The target is Acid_4414, a bacterial protein of the UPF0235 family. Its binding site spans parts of two helices and nearby loops, and the binder is a nanobody of 121 residues. None of these binders has been made or tested, so all structures and binding effects are predictions.

Target sequence: MARLTVRVHPRARRSEITGRLGDAWKLALAAPPVDGKANDECVRFLAGWAGVPRSRVRIVTGLTSRIKVVEIEGVPQEDLERRLKASP

Starting nanobody: QVQLQESGGGVVGPGGSLRLACAFSGRTSSVIAVAWFRQTPGEERDFVAAIRRDIGLKSYGDFVEGRFTITRDNAKNTVNLQMNFLKPEDTADYYCAAMLDYYGNSEFSYWGQGTQVTVSS

Folding the sequences together gives this model.
């Protein structure tokens, strides 16, 4: 079970992890900032980035906030962090 | 389009081991992740394991409890699942599936036909 904190930036041309911001990772999302759509894109992008089914990814806090905590099931925290540092 | 074929299923006693292989062909350079799922009759598919092909990031379902190891052999276009310390609860049809381009679709869209694993006393 791994968690990451992201600060989301909607209305991007493409979804990507764009860098670090304190304890969080900046996440550009190719989605409008309306409820549900940005959250769906956040989950879709991170599932693809991690190579896991969407059902293994959920937003556990921040459903209506730009700062979200996202959980990826079945991935060790240290492995997730290593991947983020190597290929933001 | 990608085609997947599982192999390595069979019958084994409790505590035994099996090694499943998933061979994929076709547009193999587009495959970014491969996952294993399992299904017993009357139940939903359970996620077993996944591997991100480029970097080897691995994910396991909770029930795996360290007993299975997913690995890749990019030269052979295969992904393997080493299954150790098998239990009767592991009896299922095992399917591999491929995720292609995650920028447009983050879904496992291509599936094999399955291989049966039976763990019996």
């Amino acid at each position: 079970m791994a968690r990451l904190t992201v600060r989301v930036h909607p209305r991007a041309r493409r979804s990507e992890i764009t860098g670090r911001l304190g304890d969080a990772w900046k996440l550009a999302l190719a989605a409008p900032p309306v409820d549900g759509k940005a959250n769906d894109e956040c989950v879709r992008f991170l599932a693809g980035w991690a190579g896991v089914p969407r059902s293994r990814v959920r937003i556990v806090t921040g459903l209506t906030s730009r700062i979200k905590v996202v959980e990826i099931e079945g991935v060790p925290q240290e492995d997730l962090e290593r991947r983020l540092k190597a290929s933001p | 389009q990608v085609q997947l074929q599982e192999s390595g299923g069979g019958v084994v006693g409790p505590g035994g081991s099996l090694r499943l292989a998933c061979a994929f062909s076709g547009r193999t350079s587009s495959v970014i992740a491969v996952a294993w799922f399992r299904q017993t009759p009357g139940e939903e598919r359970d996620f077993v394991a996944a591997i991100r092909r480029d970097i080897g990031l691995k994910s396991y379902g909770d029930f795996v409890e360290g007993r299975f190891t997913i690995t890749r052999d990019n030269a052979k276009n295969t992904v393997n699942l080493q299954m150790n310390f098998l239990k009767p609860e592991d009896t299922a049809d095992y399917y591999c599936a491929a995720m292609l381009d995650y920028y447009g679709n983050s879904e496992f869209s291509y599936w094999g036909q399955g291989t049966q694993v039976t763990v019996s006393s």

Residues are numbered sequentially along each chain, not by an antibody scheme. Every swap is in the binder, and each mutant is compared with the parent, the best design up to that point.

## I55W and F108I

In the binder, Ile55 of CDR2 rests against target Arg83, while Phe108 of CDR3 covers target Val52 and Pro53. What happens with I55W and F108I together?

Predicted affinity falls, and the parent stays. Trp55 adds contact with target Trp49, but Ile108 only grazes Pro53, and CDR3 loses some contacts with target Arg44. Removing the aromatic cover may be costly, though neither swap is tested alone.

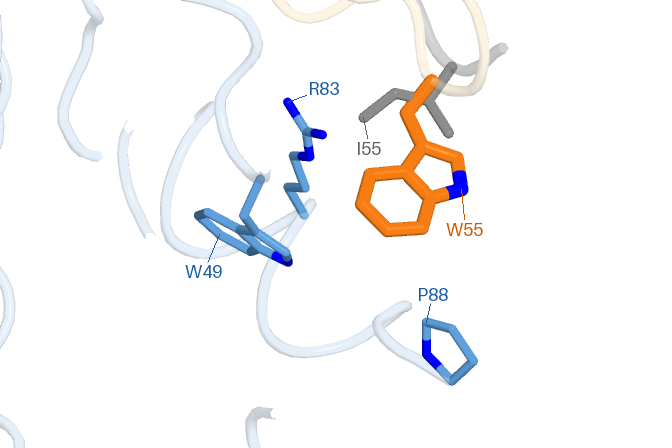
I55W beside target Trp49, Arg83 and Pro88, with the old side chain gray, the new one orange and target residues blue. Only one of the repeated predictions is pictured each time, with dashes for its possible hydrogen bonds; a bond that most other predictions lack is treated as absent in the text.

## S59N

Binder Ser59, in CDR2, hydrogen-bonds to the backbone of target Glu73. How does S59N fare?

Predicted affinity falls sharply, so the swap is dropped. The mutant has no reliable binding pose. Asparagine can also donate hydrogen bonds, but may be too bulky this close to the target's backbone.

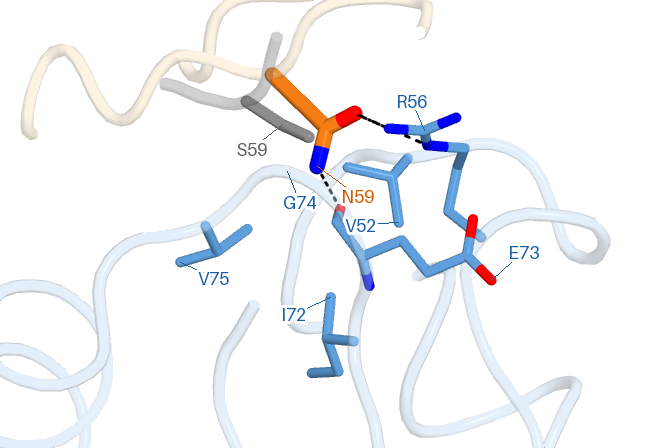
S59N with target Val52, Arg56, Glu73, Gly74 and Val75.

## A33S

In CDR1, binder Ala33 touches target Gly51. What does the added hydroxyl of A33S do?

Predicted affinity holds about level, and the parent is retained. Ser33 keeps the contact and hydrogen-bonds to the Gly51 backbone. The bond may only repay the cost of taking the hydroxyl out of water.

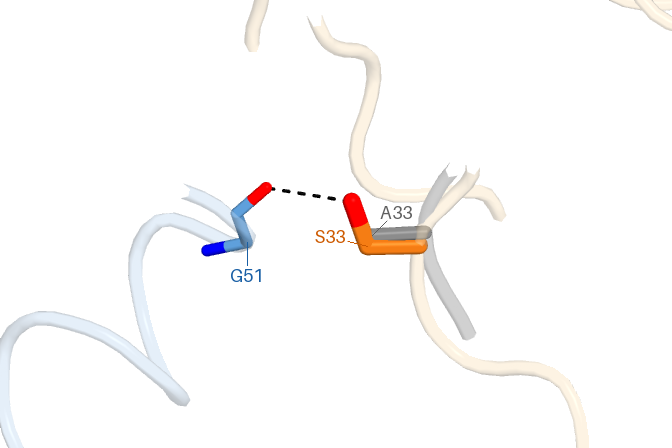
A33S next to target Gly51.

## D54K and S59A

Binder Asp54 in CDR2 has no lasting target contact, whereas Ser59 bonds to the backbone of target Glu73. What follows from D54K with S59A?

Predicted affinity rises, making this mutant the parent. Lys54 also stays off the target, and Ala59 brushes target Val52, Glu73, Gly74 and Val75. The serine's bond appears dispensable, and a methyl group may suit this partly nonpolar spot, but the gain could come from either swap.

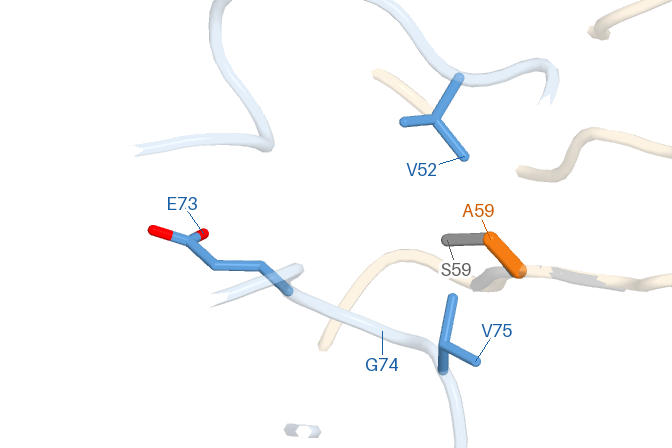
S59A among target Val52, Glu73, Gly74 and Val75.

## I32K

Binder Ile32 in CDR1 makes only glancing contact with target Gly48. Does I32K change the prediction?

It does: predicted affinity rises, and Lys32 is carried forward. The lysine hydrogen-bonds to the Gly48 backbone, plausibly because its amine suits an exposed carbonyl near the helix end. Other contacts shift and may contribute: binder Tyr102 loses several, Tyr103 bonds to the backbone of target Ser15, and Ile55 and Leu57 gain contacts with target Arg83.

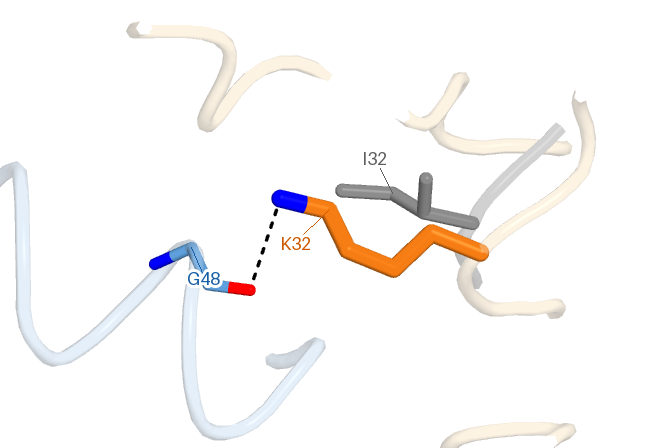
I32K beside target Gly48.

## L57Y and A59G

Binder Leu57 in CDR2 nestles against target Ala50, Val75, Asp79 and Arg83, and Ala59 lightly touches the loop around target Gly74. What comes of combining L57Y and A59G?

A steep fall in predicted affinity leaves the parent in place. No dependable pose emerges. Tyrosine might bury its hydroxyl unfavorably, or glycine might loosen CDR2, and the pair cannot distinguish these possibilities.

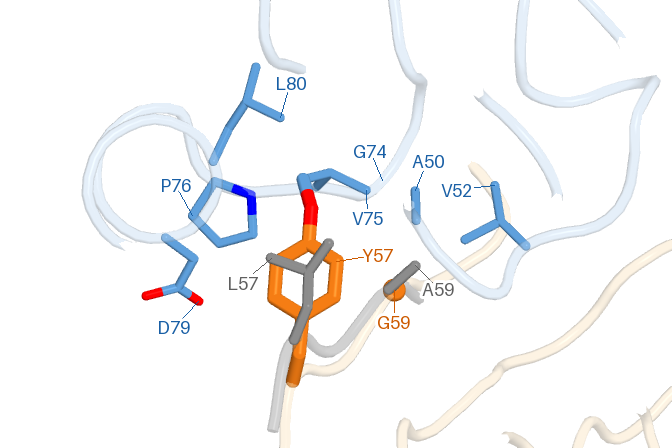
L57Y and A59G near target Ala50, Val52, Gly74, Val75, Asp79 and Leu80.

## A33P

Binder Ala33 still lies against target Gly51. What is the effect of A33P?

The swap is discarded after predicted affinity falls heavily. The mutant cannot be placed on the target with confidence. Proline lacks a backbone NH and restricts the chain, so it may distort CDR1.

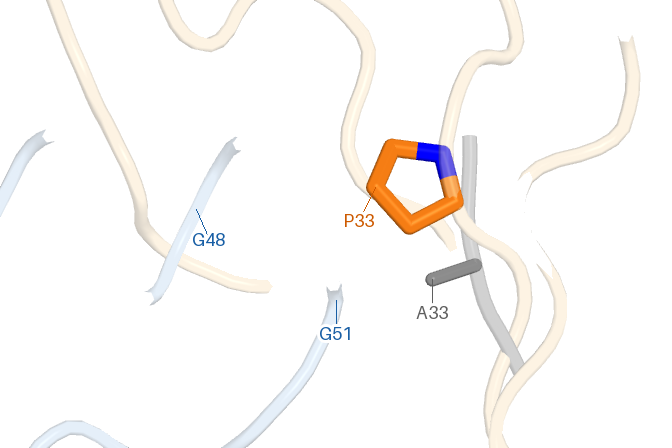
A33P with target Gly48 and Gly51.

## A33S with Lys32

The parent now carries Lys32, Lys54 and Ala59, with Ala33 touching target Gly51. What does A33S do in this setting?

Predicted affinity rises, and Ser33 joins the parent. It touches Gly51 and bonds to its backbone just as before, so its own contacts do not explain the different result. Perhaps neighboring Lys32 steadies the loop enough for the bond to pay off.

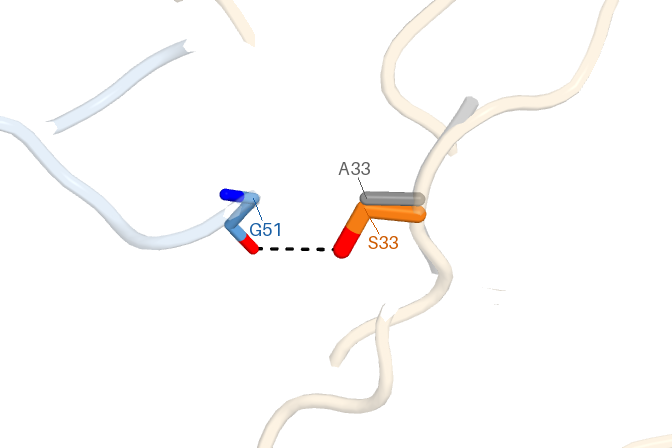
A33S against target Gly51.

## S106P

In CDR3, binder Ser106 leans on target Arg44. How does the loop respond to S106P?

Predicted affinity falls, so serine stays. Pro106 touches both Arg44 and Gly48 of the target, and binder Tyr60 gains a backbone bond to target Arg56. However, binder Tyr103 loses target Arg14 and Ser15, suggesting that the stiffer loop holds it out of position.

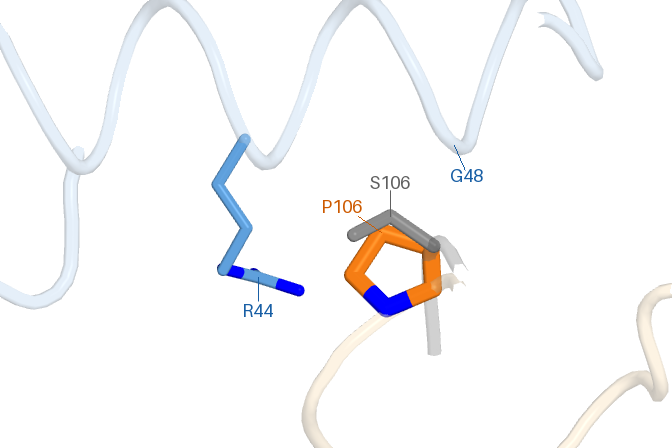
S106P beside target Arg44 and Gly48.

## L57I

Binder Leu57 contacts target Ala50, Val75, Asp79 and Arg83. Does L57I, a swap between isomers, matter?

Predicted affinity falls a long way, and the mutant is set aside. Ile57 retains only Arg83. Isoleucine branches closer to the backbone and probably cannot reach into the hollow by Ala50 and Val75.

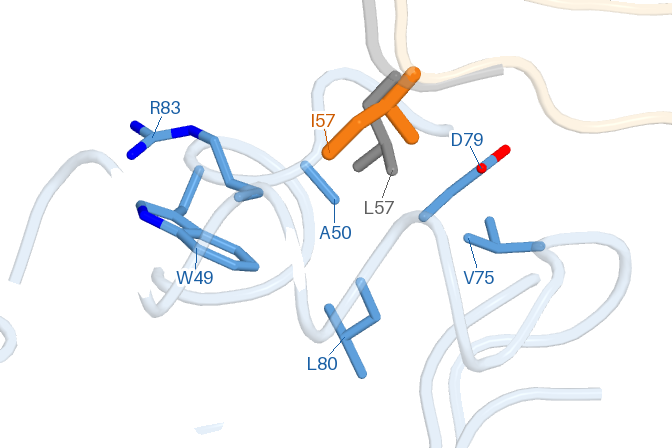
L57I with target Ala50, Val75, Asp79, Leu80 and Arg83.

## G56K

Binder Gly56 in CDR2 just skims target Arg83. What does G56K bring?

Predicted affinity hardly moves, and glycine is kept. Lys56 finds no stable partner and probably points into solvent, while binder Leu57 slips away from target Val75.

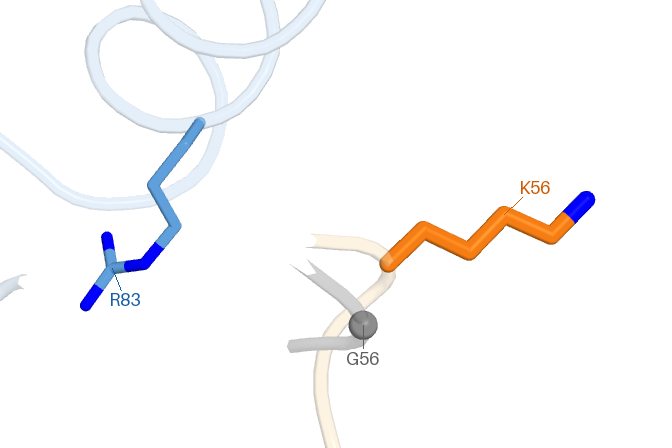
G56K near target Arg83.

## R52G

Binder Arg52 in CDR2 hydrogen-bonds to the backbone of target Trp49. What happens when R52G removes the side chain?

Predicted affinity is essentially unchanged, as is the choice of parent. Gly52 makes no lasting contact, but binder Leu57 now reaches target Leu80. That gain, or relief from the like charge of target Arg83, may offset the lost bond.

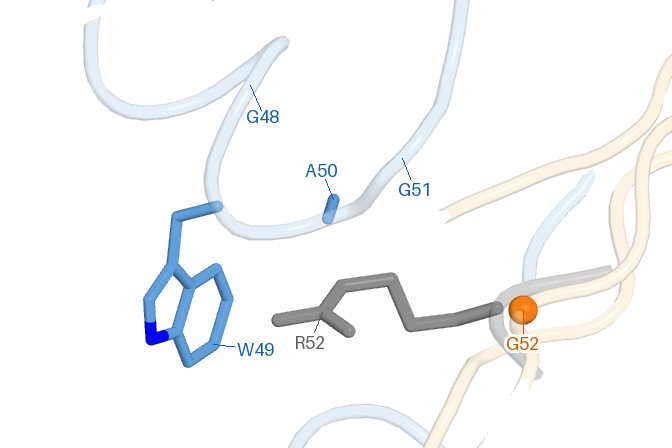
R52G with target Gly48, Trp49, Ala50 and Gly51.

## L57F

The parent's Leu57 sits among target Ala50, Val75, Asp79 and Arg83. How does L57F compare?

With a rise in predicted affinity, this mutant becomes the parent. Phe57 keeps those partners and adds target Leu80, while binder Ser106 picks up target Ala47. The ring likely fills the hollow more fully, without the hydroxyl that tyrosine brings.

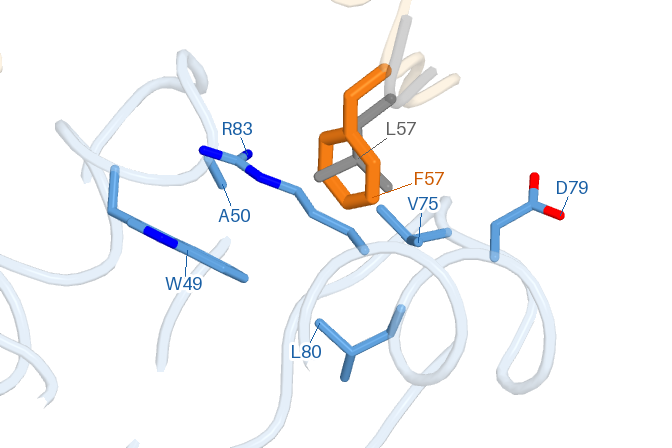
L57F among target Ala50, Val75, Asp79, Leu80 and Arg83.

## I55K

Binder Ile55 lies along target Arg83. What results from I55K?

Predicted affinity falls, and isoleucine remains. Lys55 leaves Arg83 and only brushes target Ser87. Binder Arg52 now touches Arg83, and Ser106 loses target Ala47. The swap probably trades useful nonpolar contact for repulsion between positive charges.

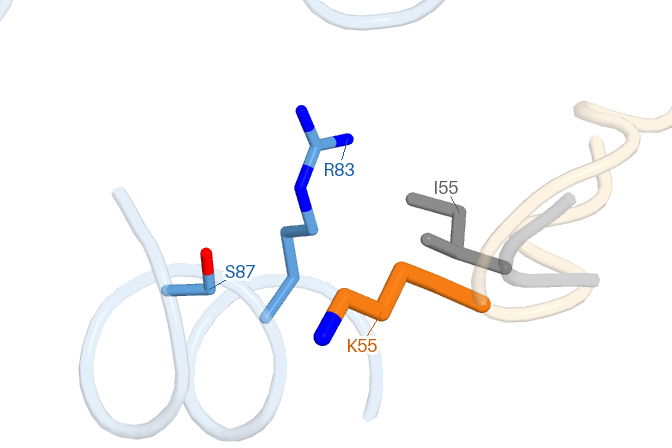
I55K beside target Arg83 and Ser87.

## S33N and R52N

Binder Ser33 bonds to the backbone of target Gly51. Binder Arg52 bonds to that of target Trp49, touches Ala50 and Gly51, and sits near Arg83. What do S33N and R52N do together?

The fall in predicted affinity is large, and neither swap is kept. Asn33 touches Gly51 without bonding, Asn52 disengages, and contacts with target Ala47, Val52 and Leu80 disappear. Since R52G was tolerated, crowding by Asn33 is a reasonable but unproven suspect.

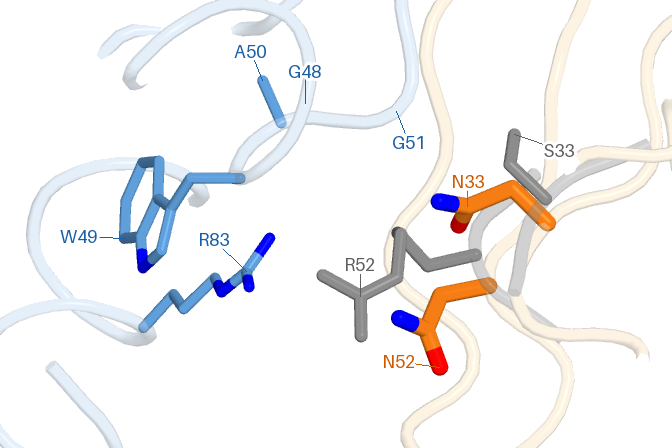
S33N and R52N with target Gly48, Trp49, Ala50, Gly51 and Arg83.

## F57M and Y103D

Binder Phe57 contacts target Ala50, Val75, Asp79, Leu80 and Arg83. In CDR3, binder Tyr103 rests on target Arg14 and bonds to the Ser15 backbone. What is the outcome of F57M with Y103D?

Predicted affinity falls, so the parent stands. Met57 loses Asp79 and Leu80, and Asp103 forms no lasting contact despite the nearby arginines. Either lost ring could account for the decline.

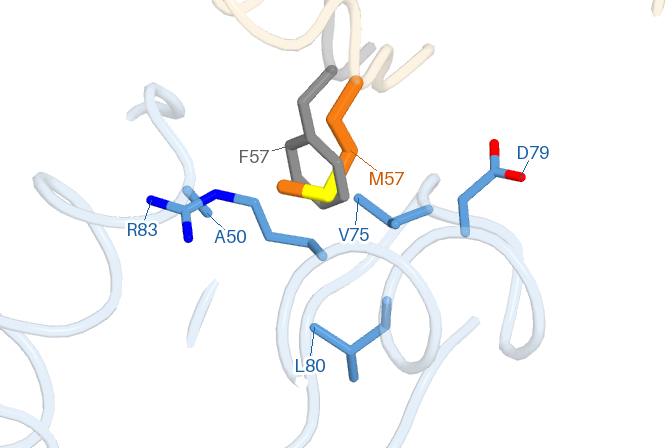
F57M with target Ala50, Val75, Asp79, Leu80 and Arg83.

## What the target wants

The best design carries I32K, A33S, D54K, L57F and S59A. Its interface is confidently modelled, and its predicted affinity is far above that of the starting nanobody.

Final nanobody: QVQLQESGGGVVGPGGSLRLACAFSGRTSSVKSVAWFRQTPGEERDFVAAIRRKIGFKAYGDFVEGRFTITRDNAKNTVNLQMNFLKPEDTADYYCAAMLDYYGNSEFSYWGQGTQVTVSS

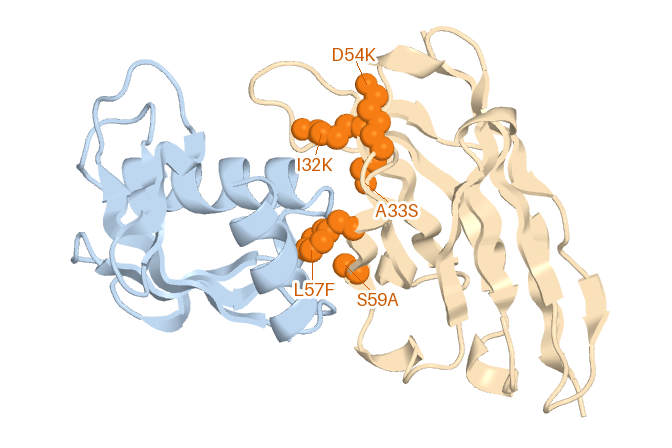
The final complex, with the target pale blue, the binder pale orange and side chains that differ from the start as orange spheres.

The predictions favor phenylalanine at binder position 57, filling the hollow formed by target Ala50, Val75, Asp79, Leu80 and Arg83, with nonpolar Ile55 alongside. They also favor hydrogen-bond donors facing the target backbone: Lys32 at Gly48 and, in its company, small Ser33 at Gly51. Position 59 appears to need a small side chain such as alanine.

Binder Phe37, Phe47 and Phe108 cover target Pro53, and Tyr103 reaches target Arg14 and Ser15, although none of these is swapped alone. Positions 52 and 56 show some tolerance.

The predictions argue against proline at binder positions 33 and 106, isoleucine at 57, asparagine at 59, and lysine at 55 beside target Arg83.